Interviewer: The target is a MucR family transcriptional regulator from Desulfovibrio: MDDYLKEALEIARAQAGVRVMTEDQIATFIQKLAQSIRSVAEGEVSFDGDSAELVEEARKSIKEKSVTCLECGKTFKILTKRHLAGHGLDMASYKEKWGLKKDVPLVCKSLQRERRRKMKDMRLWEKRRKAK

The starting antibody Fv, numbered sequentially along each chain, is: VH: EVQLQESGPSLVKPSQTLSLTCSVTGDSITKQAWSWIRKFPGNKLEYMGYITKDGSTSYHPSLKSRISITRDTSKNQHYLQLSSVTTEDTATYYCANIDLDYWGEGTLVTVSA VL: DIVLTQSPATLSVTPGDSVSLSCRASQSVDYNLHWYQQKSHESPRLLIKYADTLESGIPSRFSGSGSGTDFTLSINSVETEDFGMYFCQQIEEEPDTFGGGTKLEIK

Modelled complex:
Amino acid sequence: MDDYLKEALEIARAQAGVRVMTEDQIATFIQKLAQSIRSVAEGEVSFDGDSAELVEEARKSIKEKSVTCLECGKTFKILTKRHLAGHGLDMASYKEKWGLKKDVPLVCKSLQRERRRKMKDMRLWEKRRKAK
Amino acid sequence: EVQLQESGPSLVKPSQTLSLTCSVTGDSITKQAWSWIRKFPGNKLEYMGYITKDGSTSYHPSLKSRISITRDTSKNQHYLQLSSVTTEDTATYYCANIDLDYWGEGTLVTVSA
Amino acid sequence: DIVLTQSPATLSVTPGDSVSLSCRASQSVDYNLHWYQQKSHESPRLLIKYADTLESGIPSRFSGSGSGTDFTLSINSVETEDFGMYFCQQIEEEPDTFGGGTKLEIK
């Protein structure tokens, strides 16, 4: 028997002690619960459904022409360290709070592309200068 | 839409405490963080410090022993206090939000005997 | 503290000229540098964020460039309303510091 299904059955047993459920309701409850336990155990999804919604909204906050601060809704082309400090956060703690990956720049996508191009050109210039 | 106005005395004697008020209109001060900046004679600007959304503060190290930034959310105001002033504290004082995209008009404070 | 050195201290030009103002940092500030304009009897106005990003409402004749330690504010075809003081600010590390300013004045 699947270990996740065993855990779901134990929770369902406790639930049956406080609530009357039909056979279909019990089966549905057990199936949903086992799936939720499996997702948490494997680290694929947060147990808290609000966390999944927040991660999706956080990804949408970085757009082609803007970045929205999820703490206050103010929009920027670049979400600044100073602005986040005003919320008591730094770059790392902001990203952790909203489920953004550590390497995600808090800069609109168009400007990210332009800065990557400029950095590539600068590295080429520096290689030529040093080769002399 | 957001407007800031500094107020307070324009003349302060040495060793006294400089006290300024920043009145904010057009939004609640609890929605963002607020800063104080001063401009000395000779055009030198100094970032003095800020108060965060939750009321925590950060101050310039050279001012840390003399500066206090506080707020009154019911009056929608934040305040600067700078103790033990000298003539070297003569400057135009500005309040601003933390992003420095909204500035007050500034108020000149002269420290003189 | 990170020291920002602006040059020249004063720049005298005729309207229509194109100019460049320099800001050099004592250590790398990456892209964490802002530019402000301050006209007589006015508060500072943010022009450029993060070295090269024009603030909303600022004329396109203003532009910024640079990273690390060397930064430039350029004004293409100076207008009479552009005369005043220009300051750079670093926000890479606290305390934030400003440059000493460049005065742009009419020749």
């Amino acid at each position: 028997m699947d270990d996740y299904l065993k855990e779901a059955l134990e929770i369902a047993r406790a639930q049956a002690g406080v609530r009357v459920m039909t056979e279909d309701q019990i089966a549905t409850f057990i199936q949903k619960l086992a799936q939720s336990i499996r997702s948490v155990a494997e680290g694929e999804v947060s147990f808290d459904g609000d966390s999944a919604e927040l991660v999706e909204e956080a990804r949408k906050s970085i757009k082609e022409k803007s970045v929205t601060c999820l703490e206050c809704g103010k929009t920027f082309k670049i979400l600044t360290k100073r602005h986040l400090a005003g919320h008591g956060l730094d770059m790392a703690s902001y990203k952790e709070k909203w489920g953004l990956k550590k390497d995600v720049p808090l800069v609109c996508k168009s400007l990210q592309r332009e800065r990557r191009r400029k950095m590539k050109d600068m590295r080429l210039w520096e290689k030529r200068r040093k080769a002399k | 839409e957001v407007q800031l106005q500094e107020s307070g005395p324009s003349l302060v004697k040495p060793s006294q405490t400089l006290s300024l008020t920043c009145s904010v209109t057009g939004d609640s001060i609890t929605k963002q963080a607020w800063s104080w900046i001063r401009k000395f004679p000779g055009n030198k600007l100094e970032y003095m410090g800020y108060i965060t959304k939750d009321g925590s503060t950060s101050y310039h190290p050279s001012l840390k022993s003399r500066i206090s930034i506080t707020r009154d959310t019911s009056k929608n105001q934040h305040y600067l206090q700078l103790s033990s002033v000298t003539t070297e504290d003569t400057a135009t004082y500005y309040c601003a939000n933390i992003d420095l995209d909204y500035w007050g008009e500034g108020t000149l404070v002269t420290v003189s005997a | 503290d990170i020291v920002l050195t602006q040059s020249p201290a004063t720049l005298s030009v005729t309207p229509g000229d194109s100019v460049s103002l320099s800001c050099r940092a004592s250590q790398s500030v990456d892209y964490n540098l802002h530019w402000y304009q301050q006209k007589s009897h006015e508060s500072p106005r943010l022009l450029i964020k993060y070295a090269d990003t024009l603030e909303s409402g600022i004329p396109s004749r203003f532009s910024g460039s640079g990273s690390g330690t060397d930064f430039t504010l350029s004004i293409n075809s100076v207008e009479t309303e552009d005369f005043g003081m220009y300051f750079c600010q670093q926000i890479e590390e606290e305390p934030d510091t400003f440059g000493g300013g460049t005065k742009l004045e009419i020749k």

Designer: All structures and outcomes here are computed predictions, untested by experiment.

Interviewer: With H: and L: marking the binder's heavy and light chains, and target residues unprefixed, what happens to binding in the H:N97→Y + L:D52→H trial?

Designer: It likely goes down. H:N97 in CDR-H3 only grazes K74, and L:D52 in CDR-L2 has no lasting contact. The variant has no reliable predicted placement, so the contacts can't explain the loss. The starting design remains our reference, the best so far.

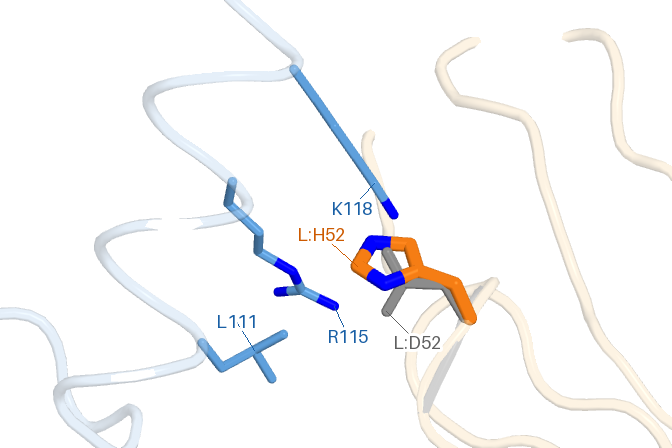
L:D52→H is overlaid on the reference pose near L111, R115 and K118, with the old side chain gray, the new one orange and the target blue. Throughout, dashed lines are the polar contacts of just the one model drawn; only those that persist from model to model count as bonds in the text.

Interviewer: Would trading the reference for H:A33→Y + L:E92→K improve our hold on the target?

Designer: No, a predicted setback, and neither swap is kept. H:A33 in CDR-H1 rests against G86, in a target helix, while L:E92 in CDR-L3 has no regular partner. The variant finds no convincing pose. Tyrosine may be too bulky so near the helix, though the charge reversal could also contribute.

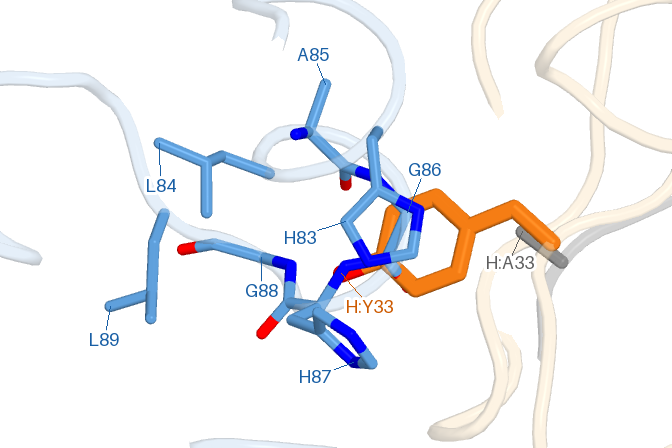
H:A33→Y is overlaid on the reference pose beside target residues H83 through L89.

Interviewer: Would H:T52→S + L:T53→D make the binder better?

Designer: Probably, yes, and this becomes the reference. In CDR-H2, serine sits against G86 as threonine did, with one methyl group less. In CDR-L2, aspartate only brushes K77, like the threonine before it, though its charge may suit that lysine. Elsewhere, L:Y31 gains a hydrogen bond to K118. The swapped positions change little, so the source of the gain is unclear.

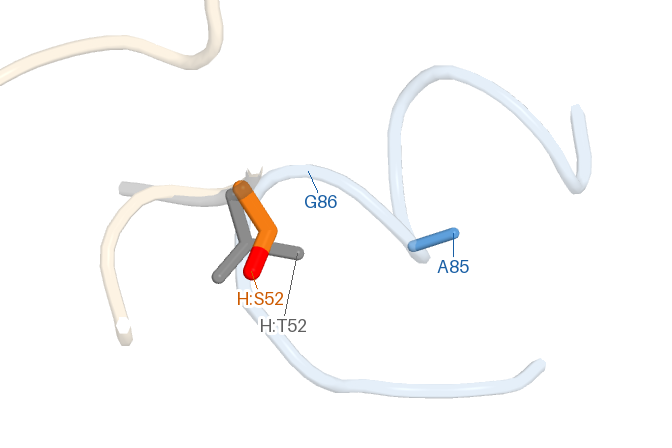
H:T52→S is shown with the target's A85 and G86.

Interviewer: Does H:A33→R + L:Y50→D make this a better binder?

Designer: No, a far worse one in the prediction, with no dependable pose, so the reference stands. Arginine puts a long side chain where alanine meets G86. Aspartate replaces a CDR-L2 tyrosine that lies against F76, K77 and I78 and hydrogen-bonds to the I78 backbone. Crowding at G86 or a charge facing that largely greasy patch could each be responsible.

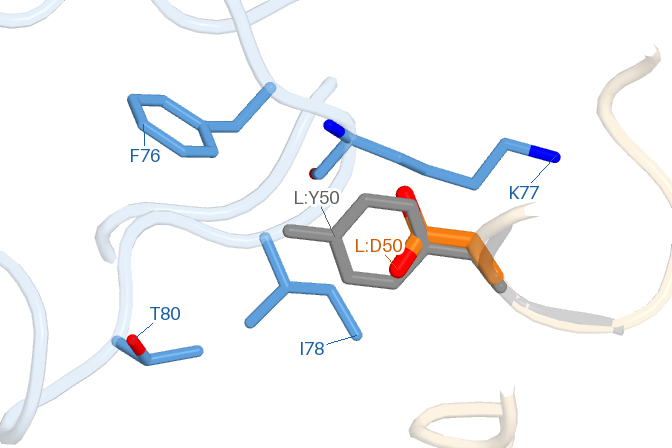
L:Y50→D is overlaid on the reference pose near F76, K77, I78 and T80.

Interviewer: What happens to binding with L:Y31→F + L:E94→K?

Designer: It likely drops, so both are left behind. L:Y31 in CDR-L1 touches L111 and hydrogen-bonds to E114 and K118. Phenylalanine keeps L111 and reaches R115, but has no hydroxyl for those bonds. In CDR-L3, L:E94 loses its salt bridge to R82, and the lysine finds no partner. A positive charge near that arginine seems unhelpful, but the effects can't be separated.

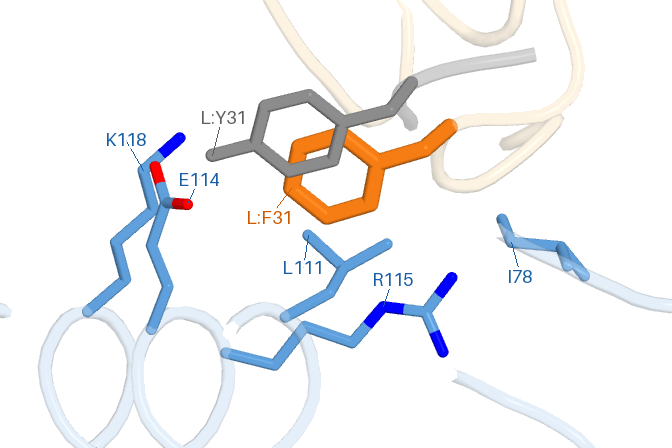
L:Y31→F is shown among I78, L111, E114, R115 and K118.

Interviewer: Would moving to H:D54→T + H:D99→R + L:E94→D be an improvement?

Designer: No, a large predicted setback, with no trustworthy pose, and we keep the reference. H:D99 in CDR-H3 forms a salt bridge with K74, nestles against F76 and H83, and hydrogen-bonds to H83. Arginine there would face the lysine with a like charge, making it my main suspect. However, L:E94→D also shortens an acid paired with R82. H:D54 in CDR-H2 only skims G88.

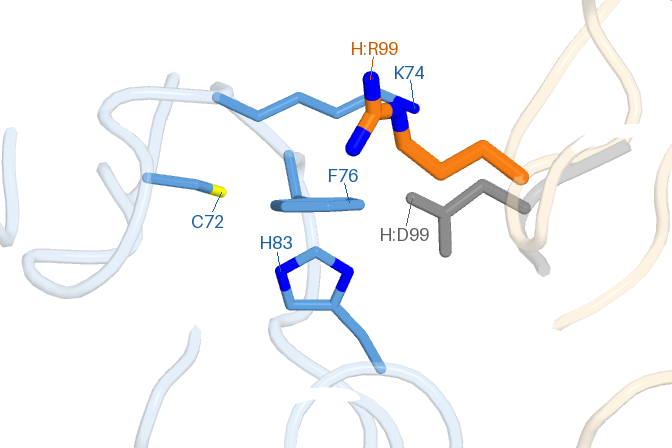
H:D99→R is overlaid on the reference pose near C72, K74, F76 and H83.

Interviewer: Would L:Y50→I + L:I91→E make the binder better?

Designer: Probably, yes, and both carry forward. L:I50 still leans on K77 and I78, though it gives up F76 and the hydrogen bond to the I78 backbone. In CDR-L3, L:I91 hardly reaches T80, whereas glutamate fits against T80 and R82, hydrogen-bonding to the threonine and forming a salt bridge with the arginine. H:K53 also settles against G86. The new polar contacts may outweigh what the tyrosine supplied.

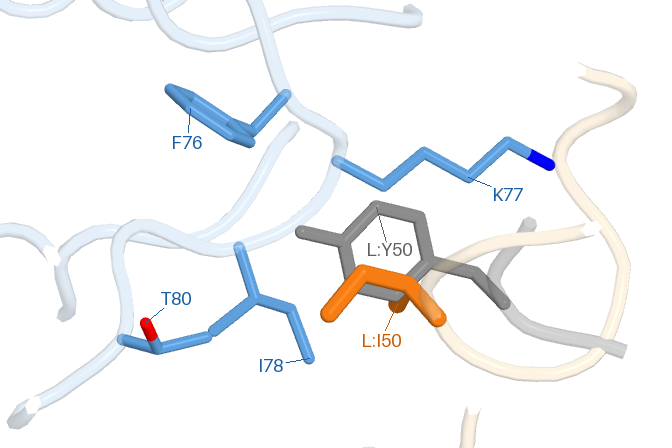
L:Y50→I is shown with F76, K77, I78 and T80.

Interviewer: Does H:A33→G + H:K53→S give a better binder?

Designer: Yes, it is predicted to, and it becomes the reference. Where alanine simply touched G86, glycine makes a backbone-to-backbone hydrogen bond with it. In CDR-H2, H:S53 keeps the lysine's backbone bond to G86 and adds hydrogen bonding to that residue's backbone, while giving up H87. H:I98 now touches G86 too. Smaller side chains plausibly let the main chains approach more closely.

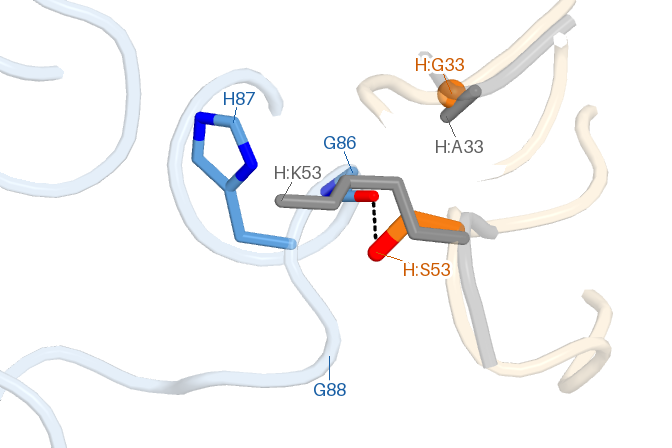
H:K53→S and H:A33→G are shown beside G86, H87 and G88.

Interviewer: What happens to binding with H:S53→L + L:Y31→Q + L:E91→L?

Designer: It likely falls sharply, so none is kept. H:L53 retains the main-chain bond to G86 and touches H87, but loses serine's extra hydrogen bonding. L:Q31 stays on L111 without bonding to K118. L:L91 loses both T80 and R82, probably because leucine offers nothing polar. H:I98 gains A85, but H:D99 slips off F76. These losses may add up.

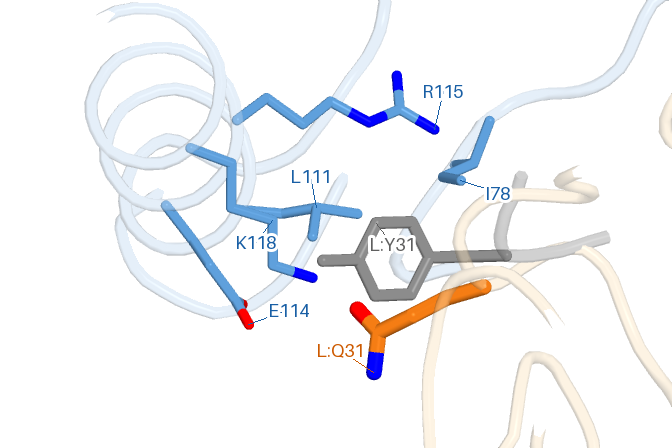
L:Y31→Q is shown among I78, L111, E114, R115 and K118.

Interviewer: Would replacing the reference with H:G33→R + L:D96→E help?

Designer: No, a major predicted setback, and the reference holds. H:G33 bonds to the G86 backbone, while L:D96 in CDR-L3 lies against R82 in a salt bridge. The variant can't be placed with confidence. Glutamate preserves the charge, though its extra length could matter. I suspect the arginine more, since every large residue tried there has accompanied a loss.

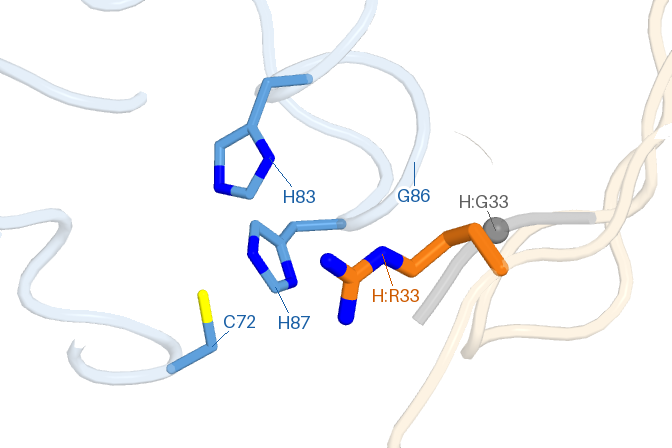
H:G33→R is shown near C72, H83, G86 and H87.

Interviewer: Would L:Y31→V + L:E91→N make the binder better?

Designer: Probably not; it looks unchanged, and the reference stays. Valine loses L111 and K118 and just grazes I78. Asparagine still touches R82, without the salt bridge or the T80 bond. H:I98 loses a backbone bond to R82, H:D99 leaves F76, and L:D30 loses its salt bridge to R115. In return, L:K49 meets F76, L:D53 bonds to the K77 backbone, and L:E94 pairs with R82. That may compensate, and it suggests neither L:Y31 nor L:E91 is indispensable.

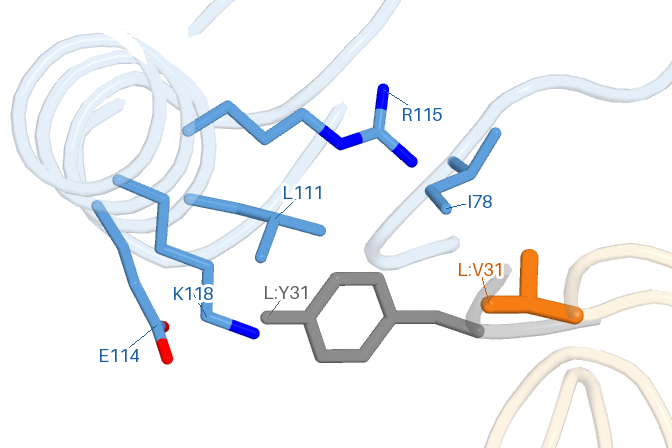
L:Y31→V is shown among I78, L111, E114, R115 and K118.

Interviewer: Does H:D54→N + H:S58→W + L:D52→F make it a better binder?

Designer: Yes, by prediction, and all join the reference. L:D52, by now in a salt bridge with K77, gives way to a ring lying against K77 and L111. L:Y31 shifts from L111 to R115, and L:S67 loses a hydrogen bond to K118. In CDR-H2, H:N54 only brushes H87 and G88, and position 58 has no lasting contact before or after. The phenylalanine's nonpolar contact is the most visible explanation, but no trial isolates it.

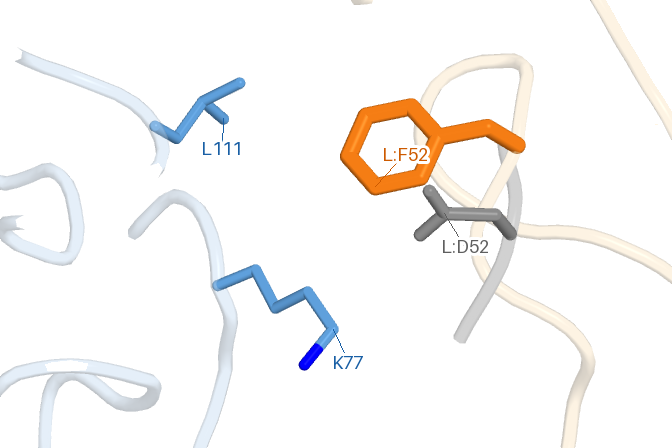
L:D52→F is shown with K77 and L111.

Interviewer: What happens to binding with H:G33→D + L:H34→F?

Designer: It likely goes down a long way, with no credible pose, and both are dropped. Aspartate puts bulk and charge where glycine bonds to G86. L:H34 in CDR-L1 only skims R82, though phenylalanine could disturb its surroundings. The result again fits a shortage of room at H:G33.

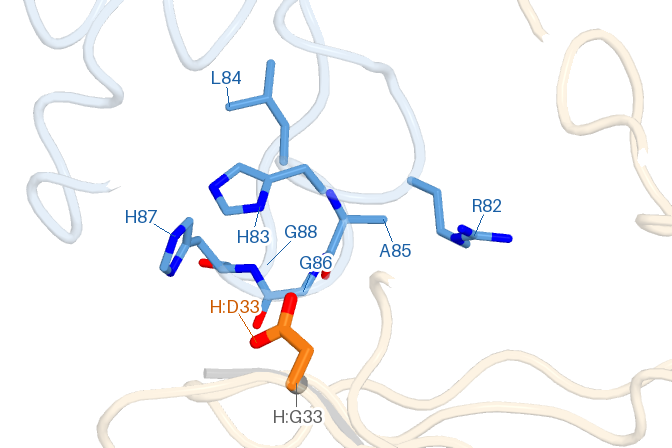
H:G33→D is overlaid on the reference pose beside target residues R82 through G88.

Interviewer: Would exchanging the reference for H:K31→Q + H:S52→R improve things?

Designer: No, a predicted setback, so the reference stays. In CDR-H1, glutamine grazes C72 and H87 just as lysine did. H:R52 keeps serine's contact with G86, reaches A85 and hydrogen-bonds to its backbone, and L:D53 gains a salt bridge to K77. Yet H:G33 loses its backbone bond to G86. The arginine may push the loops away from the helix, costing more than it adds.

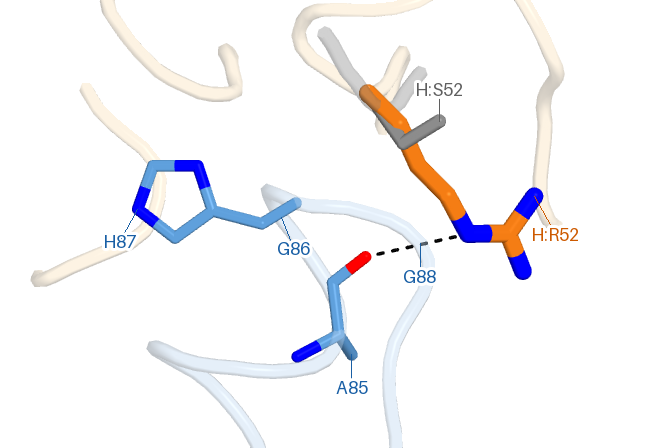
H:S52→R is shown with A85, G86, H87 and G88.

Interviewer: Which design comes out best overall?

Designer: The one carrying H:A33→G + H:T52→S + H:K53→S + H:D54→N + H:S58→W + L:Y50→I + L:D52→F + L:T53→D + L:I91→E. It is predicted to be far better than the start, with moderate confidence in its interface.

Its sequence is: VH: EVQLQESGPSLVKPSQTLSLTCSVTGDSITKQGWSWIRKFPGNKLEYMGYISSNGSTWYHPSLKSRISITRDTSKNQHYLQLSSVTTEDTATYYCANIDLDYWGEGTLVTVSA VL: DIVLTQSPATLSVTPGDSVSLSCRASQSVDYNLHWYQQKSHESPRLLIKIAFDLESGIPSRFSGSGSGTDFTLSINSVETEDFGMYFCQQEEEEPDTFGGGTKLEIK

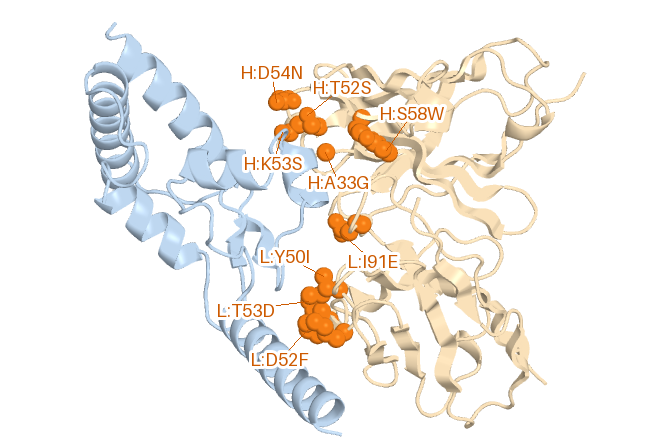
The whole final complex shows the target in pale blue, the binder in pale orange and the changed side chains as orange spheres.

Interviewer: So what does this target want from a binder?

Designer: The predictions favor small residues around G86, with H:G33 and H:S53 bonding to its backbone and H:S52 alongside. They favor acids facing the target's basic residues: H:D99 and H:D101 at K74, L:E91 and L:D96 at R82, and L:D30 at R115. Nonpolar side chains suit the surfaces between, with H:I98 and H:L100 along R82, L:I50 on I78, and L:F52 on K77 and L111. L:Y31 reaches R115 and K118, though it appears replaceable when other contacts compensate.

They disfavor bulk or charge at heavy position 33, arginine at heavy 52, and positive charges facing K74 or R82. Since every swap came with others, these preferences remain inferences.